The residue to look at first on this target is a phenylalanine in a loop, in the short stretch Ala-Phe-Pro-Asp. It is large and greasy, and it sits where a binder's helix can lay aromatic side chains against it. The target is a DUF3828 domain-containing protein from Devosia sp., and the binder is an 82-residue minibinder. Nobody has measured binding for any of this: the structures, and every verdict of better or worse, are computed.

Target sequence: MRPVITTILFSTLCLPAAAQPVTLTPQQVGQIFCIARLGNDMAPVGGLLTADLAATISAAEARNEEVRRGHPDEKPPLGDGIPWQAFPDYADQCEAGKVTFMMDEARVALDYAFTTYPDAGFTDTLSLRLVEDPLGTRVWRIDDIAYANGANLRAALASAFLD

Starting binder: GERDDEVRREYFSLYRELQRYMRELAALDPSNRDERERLLRIIEELFDEIVRLLRENGLDDRLDRFIRFYRRFANRFIRRRR

Modelled complex:
């Protein structure tokens, strides 16, 4: 019996679908920010800043440490650290609220509340920008915080060392 | 204790009022000099009252945070360019 069958081996290249990186929505950025505030630990937020805001914060922290070393008997201009919220006392509730979009910008309400003092709640706003990460992925990053009283984080950092 | 709760309630009450007037000042048309002066007087009175409350009750850490909070607002909307 002659085998007339030429076996052709087809290697099917199963190319993986191009993996789309999972990116956070503006509301999810706000949710992580709230978790950090309620936990009094801002480490989770560090990777969620624009490069420019991260650099601004790092420079302010370095300057604050420089002043602290020069005047160890006084609290430095930033006191307890970066002013991540308007009200100086820690809230016991924080929720990511209304999100508004405008081009490559988004704003996320951060609704803070005090269970014992319900009339003392306040709303800060995260200002987000859509930026590219090193892989070219469009990602939402925190670029400023607008405080409930009309001030903002970038202005607070810029003016902390005036005098 | 009961004293601590009363101080806390007064502090949050004064802070809520301060924040309301701060927002009004921040939104005010700069050319409205009479309303600006009215809001500044109210804001300064509330600031002084909160400082007194915190000092008189030995709340030094909260006082420090409150003064830094006020300074951030003042640098933006009260004291400016030099």
């Amino acid at each position: 019996m002659r085998p007339v069958i030429t076996t052709i081996l087809f290697s099917t290249l199963c190319l993986p679908a191009a993996a789309q990186p999972v990116t956070l929505t503006p509301q999810q950025v706000g949710q992580i920010f709230c978790i950090a505030r309620l936990g009094n630990d801002m480490a989770p937020v560090g990777g969620l800043l624009t490069a420019d805001l991260a650099a601004t914060i790092s420079a302010a922290e370095a300057r604050n440490e420089e002043v602290r070393r020069g005047h160890p008997d006084e609290k430095p201009p930033l006191g307890d650290g970066i002013p991540w919220q308007a009200f100086p006392d820690y809230a016991d509730q924080c929720e990511a609220g209304k999100v508004t979009f405008m081009m490559d910008e988004a704003r996320v309400a951060l609704d803070y509340a005090f269970t014992t003092y319900p009339d003392a709640g306040f709303t800060d706003t995260l200002s987000l920008r859509l930026v590219e990460d090193p892989l070219g992925t469009r990602v939402w990053r925190i670029d400023d915080i607008a405080y409930a009283n009309g001030a903002n984080l970038r202005a607070a950092l810029a003016s902390a060392f005036l005098d | 204790g009961e004293r601590d709760d009363e101080v806390r309630r007064e502090y949050f009450s004064l802070y809520r009022e301060l924040q309301r007037y701060m927002r009004e000042l921040a939104a005010l048309d700069p050319s409205n000099r009479d309303e600006r002066e009215r809001l500044l007087r109210i804001i300064e009175e509330l600031f002084d009252e909160i400082v007194r409350l915190l000092r008189e009750n030995g709340l030094d850490d909260r006082l420090d945070r409150f003064i830094r909070f006020y300074r951030r607002f003042a640098n933006r909307f009260i004291r400016r360019r030099r």

That phenylalanine is F87 of the target. In the starting model, three residues of the binder's helix 1 (Y11, F12 and Y15) lay against it, and F12 also reached the target's F114, Y117 and A120. Further along the same helix, M22 met the target's N149. Helix 3 supplied the other half of the interface. Its R62 and R65 paired with the target's acidic D89, while F69, R72, F73 and F77 lay over a surface of prolines, alanines, N149 and G150. Most of the site is loop, with a short helical stretch around A155 to A160.

The first design carried R72->Q, on helix 3. The arginine had lain against the target's P83 and A156. Altering the binder this way was predicted to loosen its grip on the target, so the starting design remained the running best. Q72 still touched P83 and A156, so its own contacts don't explain the drop. Elsewhere, the binder's R68 lost one of its H-bonds to the target's backbone, at P77. My inference is that glutamine gives up arginine's length yet stays polar, which suits a proline and an alanine poorly.

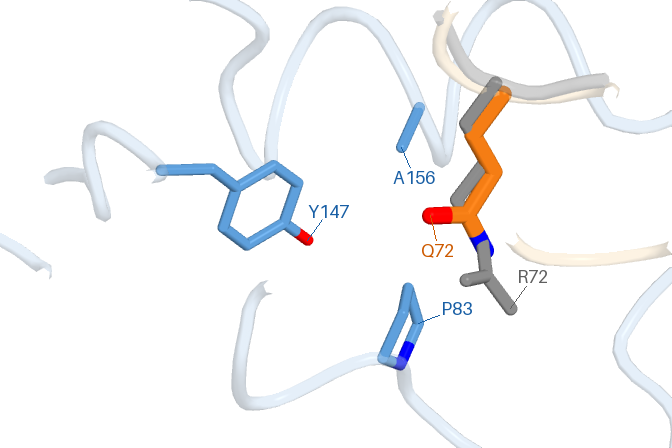
Close-up of R72->Q, with the old side chain in gray, the new one in orange and the target's P83, Y147 and A156 in blue. Dashes in these pictures mark polar contacts in a single prediction; the text follows the consensus of the predictions, so the two can differ.

The next design went back to the same position with R72->L, again replacing an arginine that touched P83 and A156. The predicted affinity of this variant for the target increased, and it became the running best. L72 lay against the target's L78, P83 and A160. The gain came even though R68 lost its H-bonds to the backbone of P76 and P77. A greasy side chain among leucine, proline and alanine is the likely reason, and it fits the glutamine result too.

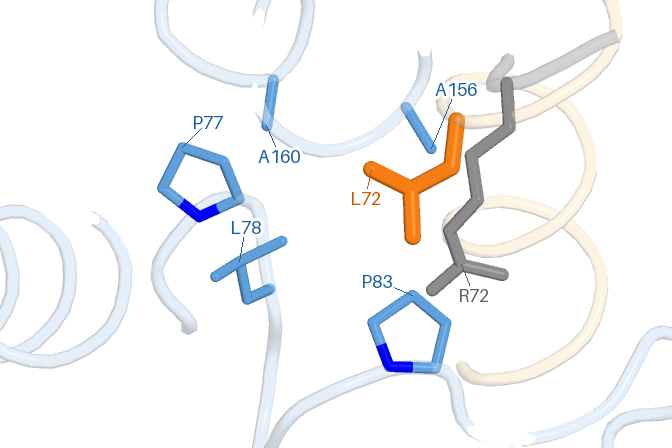
Close-up of R72->L, with the target's P77, L78, P83, A156 and A160.

R8->I came next, near the start of helix 1, where the arginine had rested on the target's Y117. Predicted binding to the target was what was examined here, and the result was a gain over the running best, so I8 was carried forward. The isoleucine still sat on Y117, and the binder's D5 picked up an H-bond to that same tyrosine. Isoleucine probably suits the face of an aromatic ring without leaving a charge to be satisfied, though the new D5 contact may have contributed.

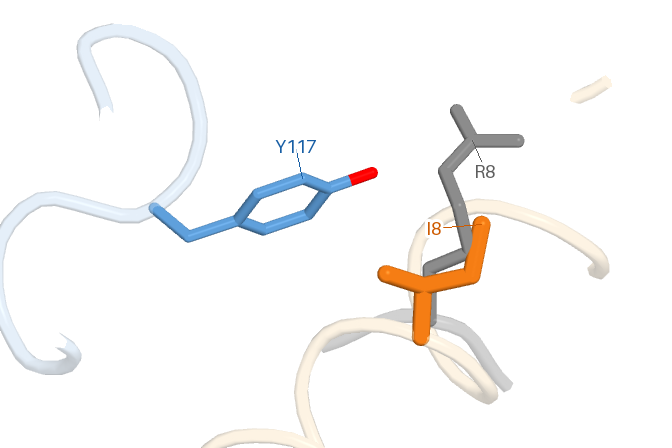
Close-up of R8->I, with the target's Y117.

The following design combined D5->E + R16->K + R76->V. D5 had the H-bond to Y117 just mentioned. R16, on helix 1, used its side chain to H-bond the backbone of the target's D119 and G121, and it also lay against D119 and A120. R76, on helix 3, was only marginally in contact with A151 and A155. Against the running best, the triple substitution was predicted to win on binding, and all three changes were kept. E5 all but lost Y117, K16 held both backbone H-bonds and its contact with A120, and V76 settled against A151, A155 and A156. A small nonpolar side chain facing alanines looks like the most natural source of the gain, but the three were never separated, so none can be given the credit.

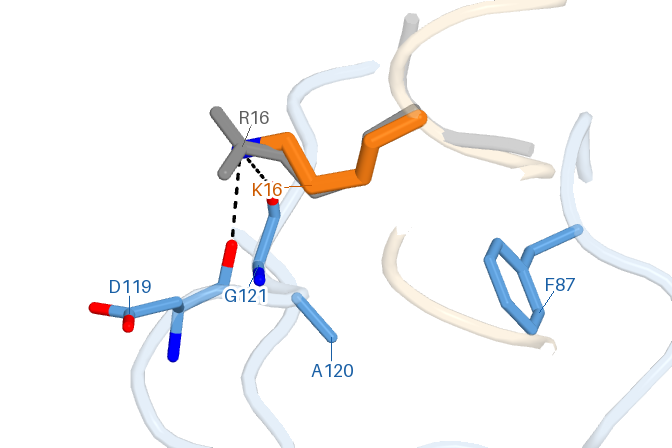
Close-up of R16->K, with the target's F87, D119, A120 and G121.

Another triple followed: Y15->E + Q19->S + F73->Y. Y15 lay on F87 and P88, with its side chain H-bonded to the backbone of A86. Q19, one turn further along helix 1, touched N149. F73, on helix 3, met A86, Y147 and N149. Altering the binder in these three places was predicted to loosen its grip by a wide margin, so none of them was kept. E15 lost the A86 H-bond and the P88 contact, and S19 still touched N149. Y73 gained side-chain H-bonds to the backbone of Q85 and A86 but lost N149. A charged glutamate in place of an aromatic beside F87 is a plausible culprit, though the combination can't prove it.

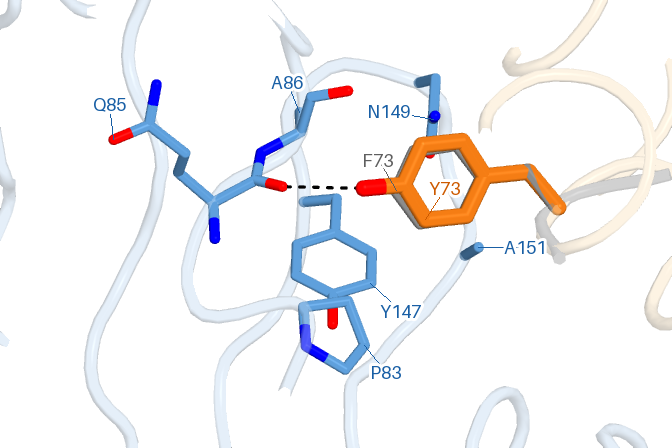
Close-up of F73->Y, with the target's P83, Q85, A86, Y147, N149 and A151.

Q19->M was then tried alone, at the helix 1 position where the glutamine touched only N149. The variant's predicted affinity for the target increased, and it became the running best. M19 reached F87, F122, A148 and N149. The likely reason is simple: methionine is long, flexible and nonpolar, and two of those neighbors are phenylalanines.

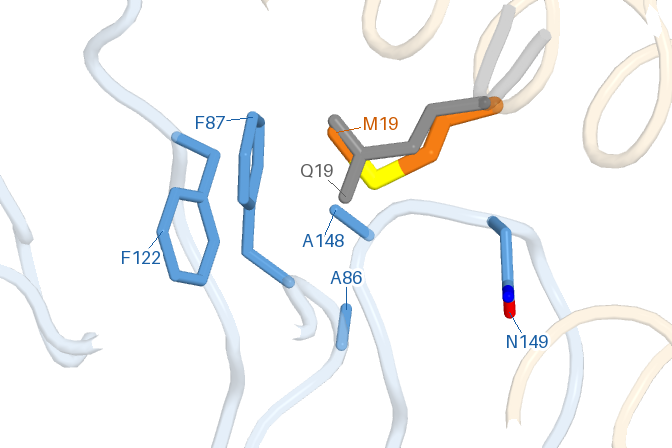
Close-up of Q19->M, with the target's A86, F87, F122, A148 and N149.

R9->A tested the neighbor of I8 on helix 1, another arginine resting on the target's Y117. Predicted binding was again the question, and the result was parity with the running best, which stayed as it was. A9 still touched Y117. The arginine's length and charge apparently weren't earning much here.

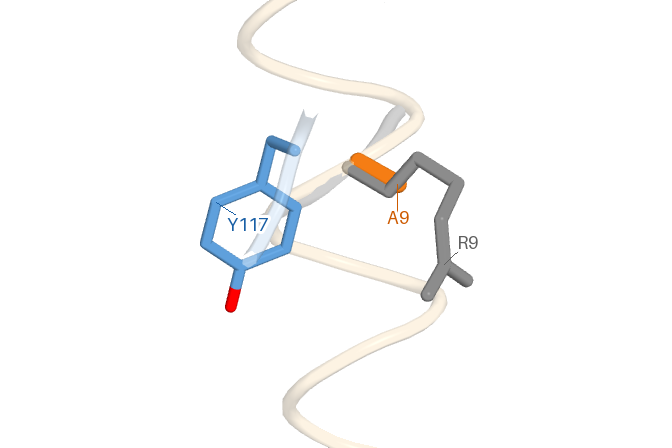
Close-up of R9->A, with the target's Y117.

A26->S changed a small residue near the end of helix 1 that sat against the target's G150. Against the running best, it was predicted to tie on binding, and it was not adopted. S26 kept the G150 contact. The model also lost the salt bridge between the binder's R65 and the target's D89, with no visible penalty. Serine is barely larger than alanine, so a small effect is unsurprising.

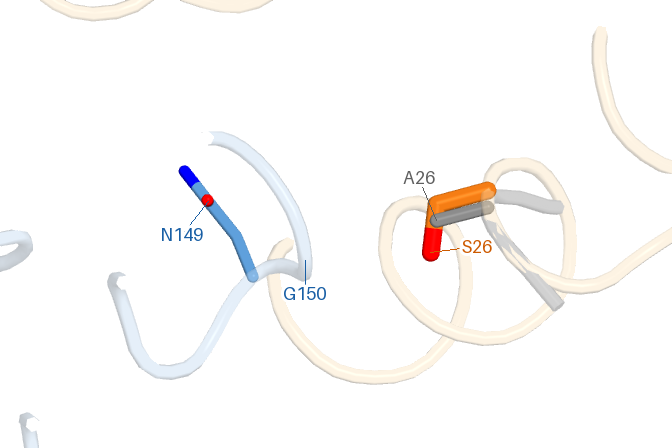
Close-up of A26->S, with the target's N149 and G150.

F69->V, on helix 3, replaced a phenylalanine that lay across A86, F87 and P88. The altered binder's grip on the target was predicted to stay about as it was, and F69 was retained. V69 touched only P88. The lost contacts would suggest a weaker binder, and the model doesn't show why it wasn't one. Perhaps a smaller nonpolar side chain is enough at this spot.

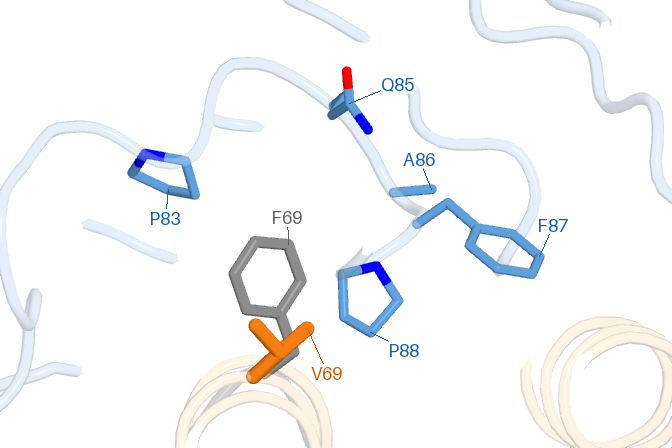
Close-up of F69->V, with the target's P83, Q85, A86, F87 and P88.

The next design joined R9->A + R23->A + P30->L. R9 rested on Y117. R23, on helix 1, touched N149, shared a backbone-to-backbone H-bond with it, and used its side chain to H-bond the backbone of A148. P30, in the loop after helix 1, had no lasting contact with the target. The triple variant's predicted affinity was maintained, and the running best did not change. A9 kept Y117, A23 kept N149 but lost the A148 H-bond, and L30 touched nothing on the target. The salt bridge from R65 to D89 was missing again. Since these changes were made together, the tie could hide small effects that cancel.

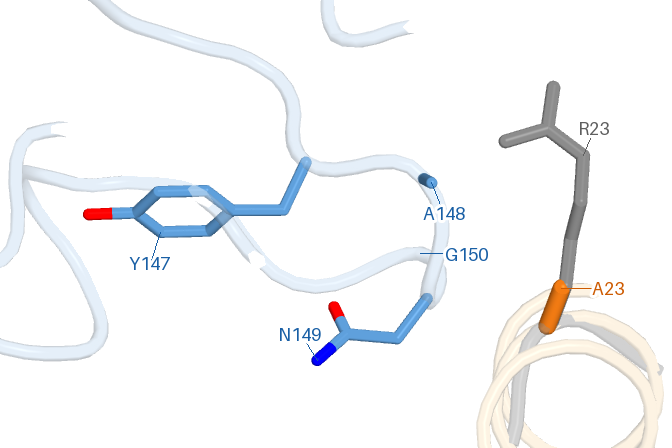
Close-up of R23->A from the triple variant, with the target's Y147, A148, N149 and G150.

R23->A was then examined by itself, removing the same side-chain H-bond to the backbone of A148. On predicted binding, the result was parity with the running best, and R23 stayed. A23 still touched N149 and still had the backbone-to-backbone H-bond, which doesn't depend on the side chain. That probably explains why the arginine could be spared.

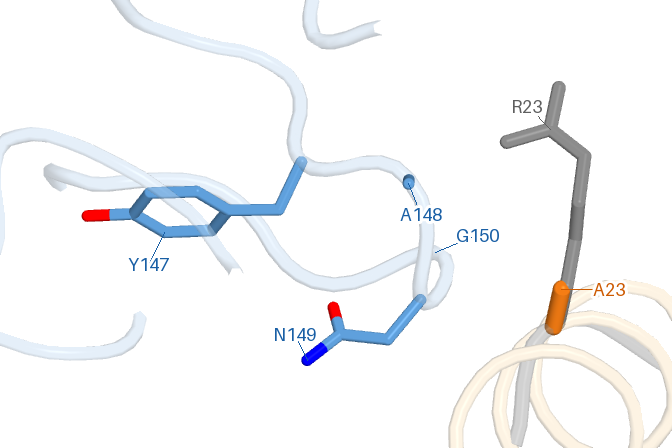
Close-up of R23->A on its own, with the target's Y147, A148, N149 and G150.

Y15->W returned to the tyrosine that lay on F87 and P88 and H-bonded the backbone of A86. Against the running best, this substitution was predicted to lose on binding, so the tyrosine stayed. W15 kept F87 but lost both P88 and the A86 H-bond, and the binder's M19 lost its contact with F87. Tryptophan is aromatic but bulkier, so it probably disturbed its neighbors while giving up the tyrosine's hydroxyl.

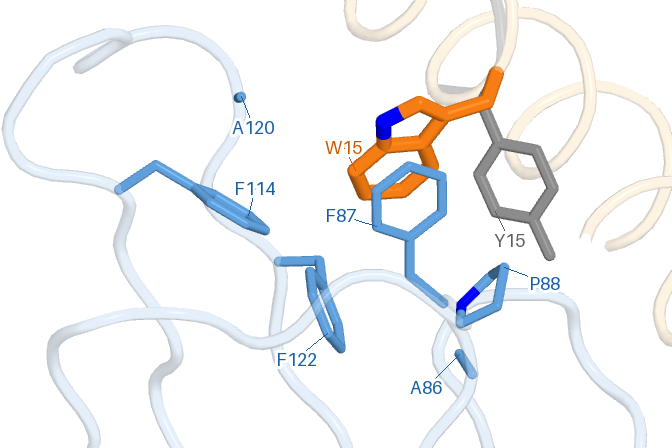
Close-up of Y15->W, with the target's A86, F87, P88, F114, A120 and F122.

F69->Y went back to helix 3, where the phenylalanine covered A86, F87 and P88. The altered binder was predicted to hold the target just as well as before, no better, and F69 was kept. Y69 preserved all three contacts and added P83. The added hydroxyl found no H-bond in the model, which may be why the extra contact brought nothing.

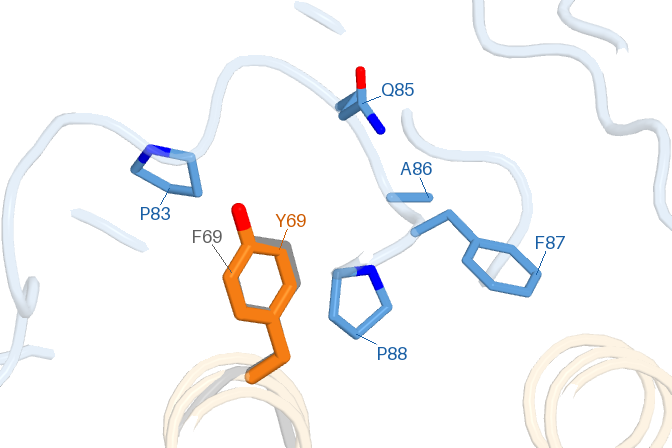
Close-up of F69->Y, with the target's P83, Q85, A86, F87 and P88.

A27->E was made near the end of helix 1, at a residue with no lasting contact with the target. The variant's predicted affinity was maintained, and the running best stood. E27 touched nothing either, which is the likely explanation.

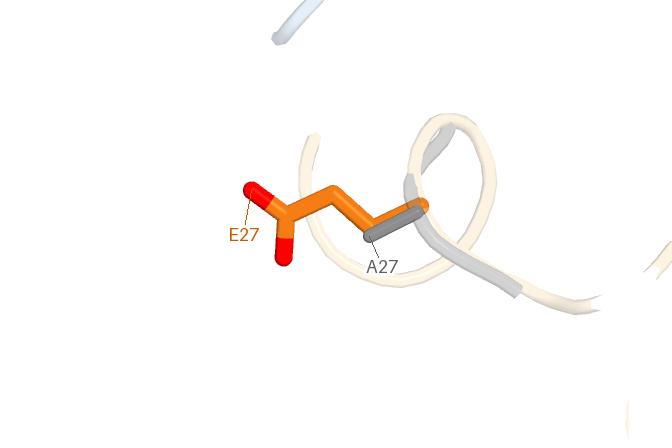
Close-up of A27->E, where no target residue is close enough to be drawn.

R9->L gave the position facing Y117 a larger nonpolar side chain. Predicted binding came out at parity with the running best, so R9 remained. L9 still touched Y117, and the binder's R68 gained a contact with K75. As with alanine, the side chain at this position seems to matter little.

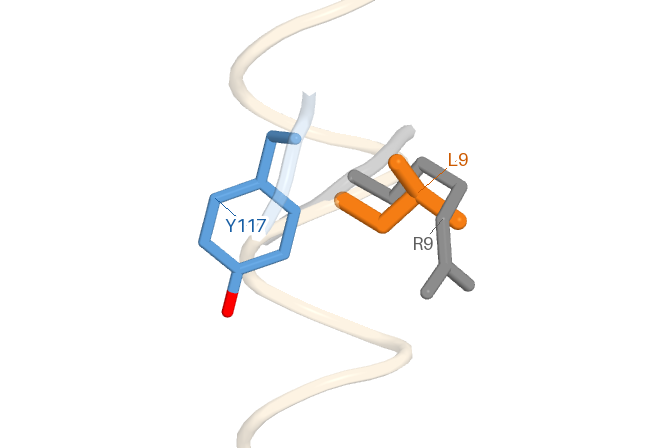
Close-up of R9->L, with the target's Y117.

M22->I altered the helix 1 methionine that lay against N149. Against the running best, it was predicted to lose on binding, and heavily, so M22 was kept. I22 hardly reached N149, and the damage spread: M19 lost F122, R23 lost its backbone H-bond with N149, and A26 lost G150. Isoleucine is shorter in reach and branched, so it probably couldn't fill the methionine's place.

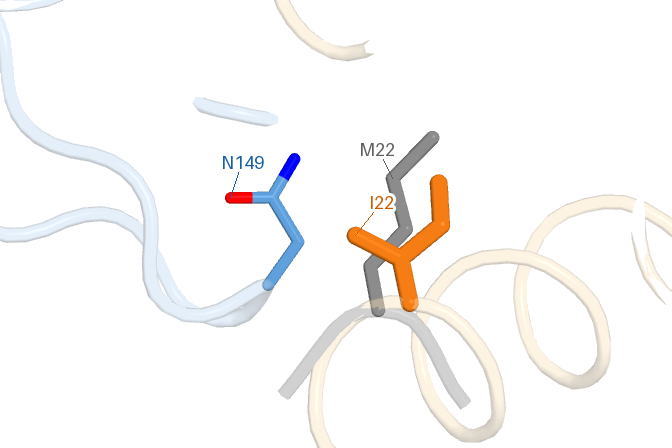
Close-up of M22->I, with the target's N149.

The overall best is therefore the design that arrived with Q19->M. It carries D5->E, R8->I, R16->K, Q19->M, R72->L and R76->V, and it is predicted to bind far better than the starting design.

Final binder: GERDEEVIREYFSLYKELMRYMRELAALDPSNRDERERLLRIIEELFDEIVRLLRENGLDDRLDRFIRFYRLFANVFIRRRR

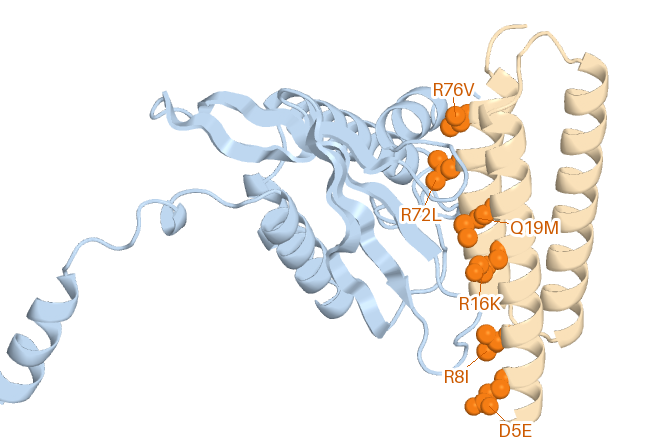
The whole final complex, with the target in pale blue, the binder in pale orange and the side chains that differ from the start as orange spheres.

What the predictions favor is a binder that presents two helices with long or aromatic nonpolar side chains toward the loops around F87 and N149. On helix 1, position 19 wants a methionine that can reach F87 and F122, and position 22 wants to keep its methionine against N149. Position 15 favors tyrosine, which pairs ring contact with an H-bond to the backbone of A86. Tryptophan lost there, and glutamate was part of a combination that lost badly. Isoleucine is favored at position 8, over Y117.

On helix 3, position 72 favors leucine among L78, P83 and A160, while glutamine did worse than the original arginine. Valine at 76 and lysine at 16 came in with a winning combination, so they are reasonable choices rather than proven ones. Positions 9, 23, 26, 27 and 69 tolerated what was tried, which leaves them open to changes made for other reasons. The R62 and R65 pairings with D89 make sense on charge, but neither arginine was ever substituted.

The things to avoid are polar replacements where the target offers proline and alanine, a shorter side chain at 22, and extra bulk at 15. One loose end in the final model is R68, which sits close to the target's K75, like charge near like charge, and was never tested.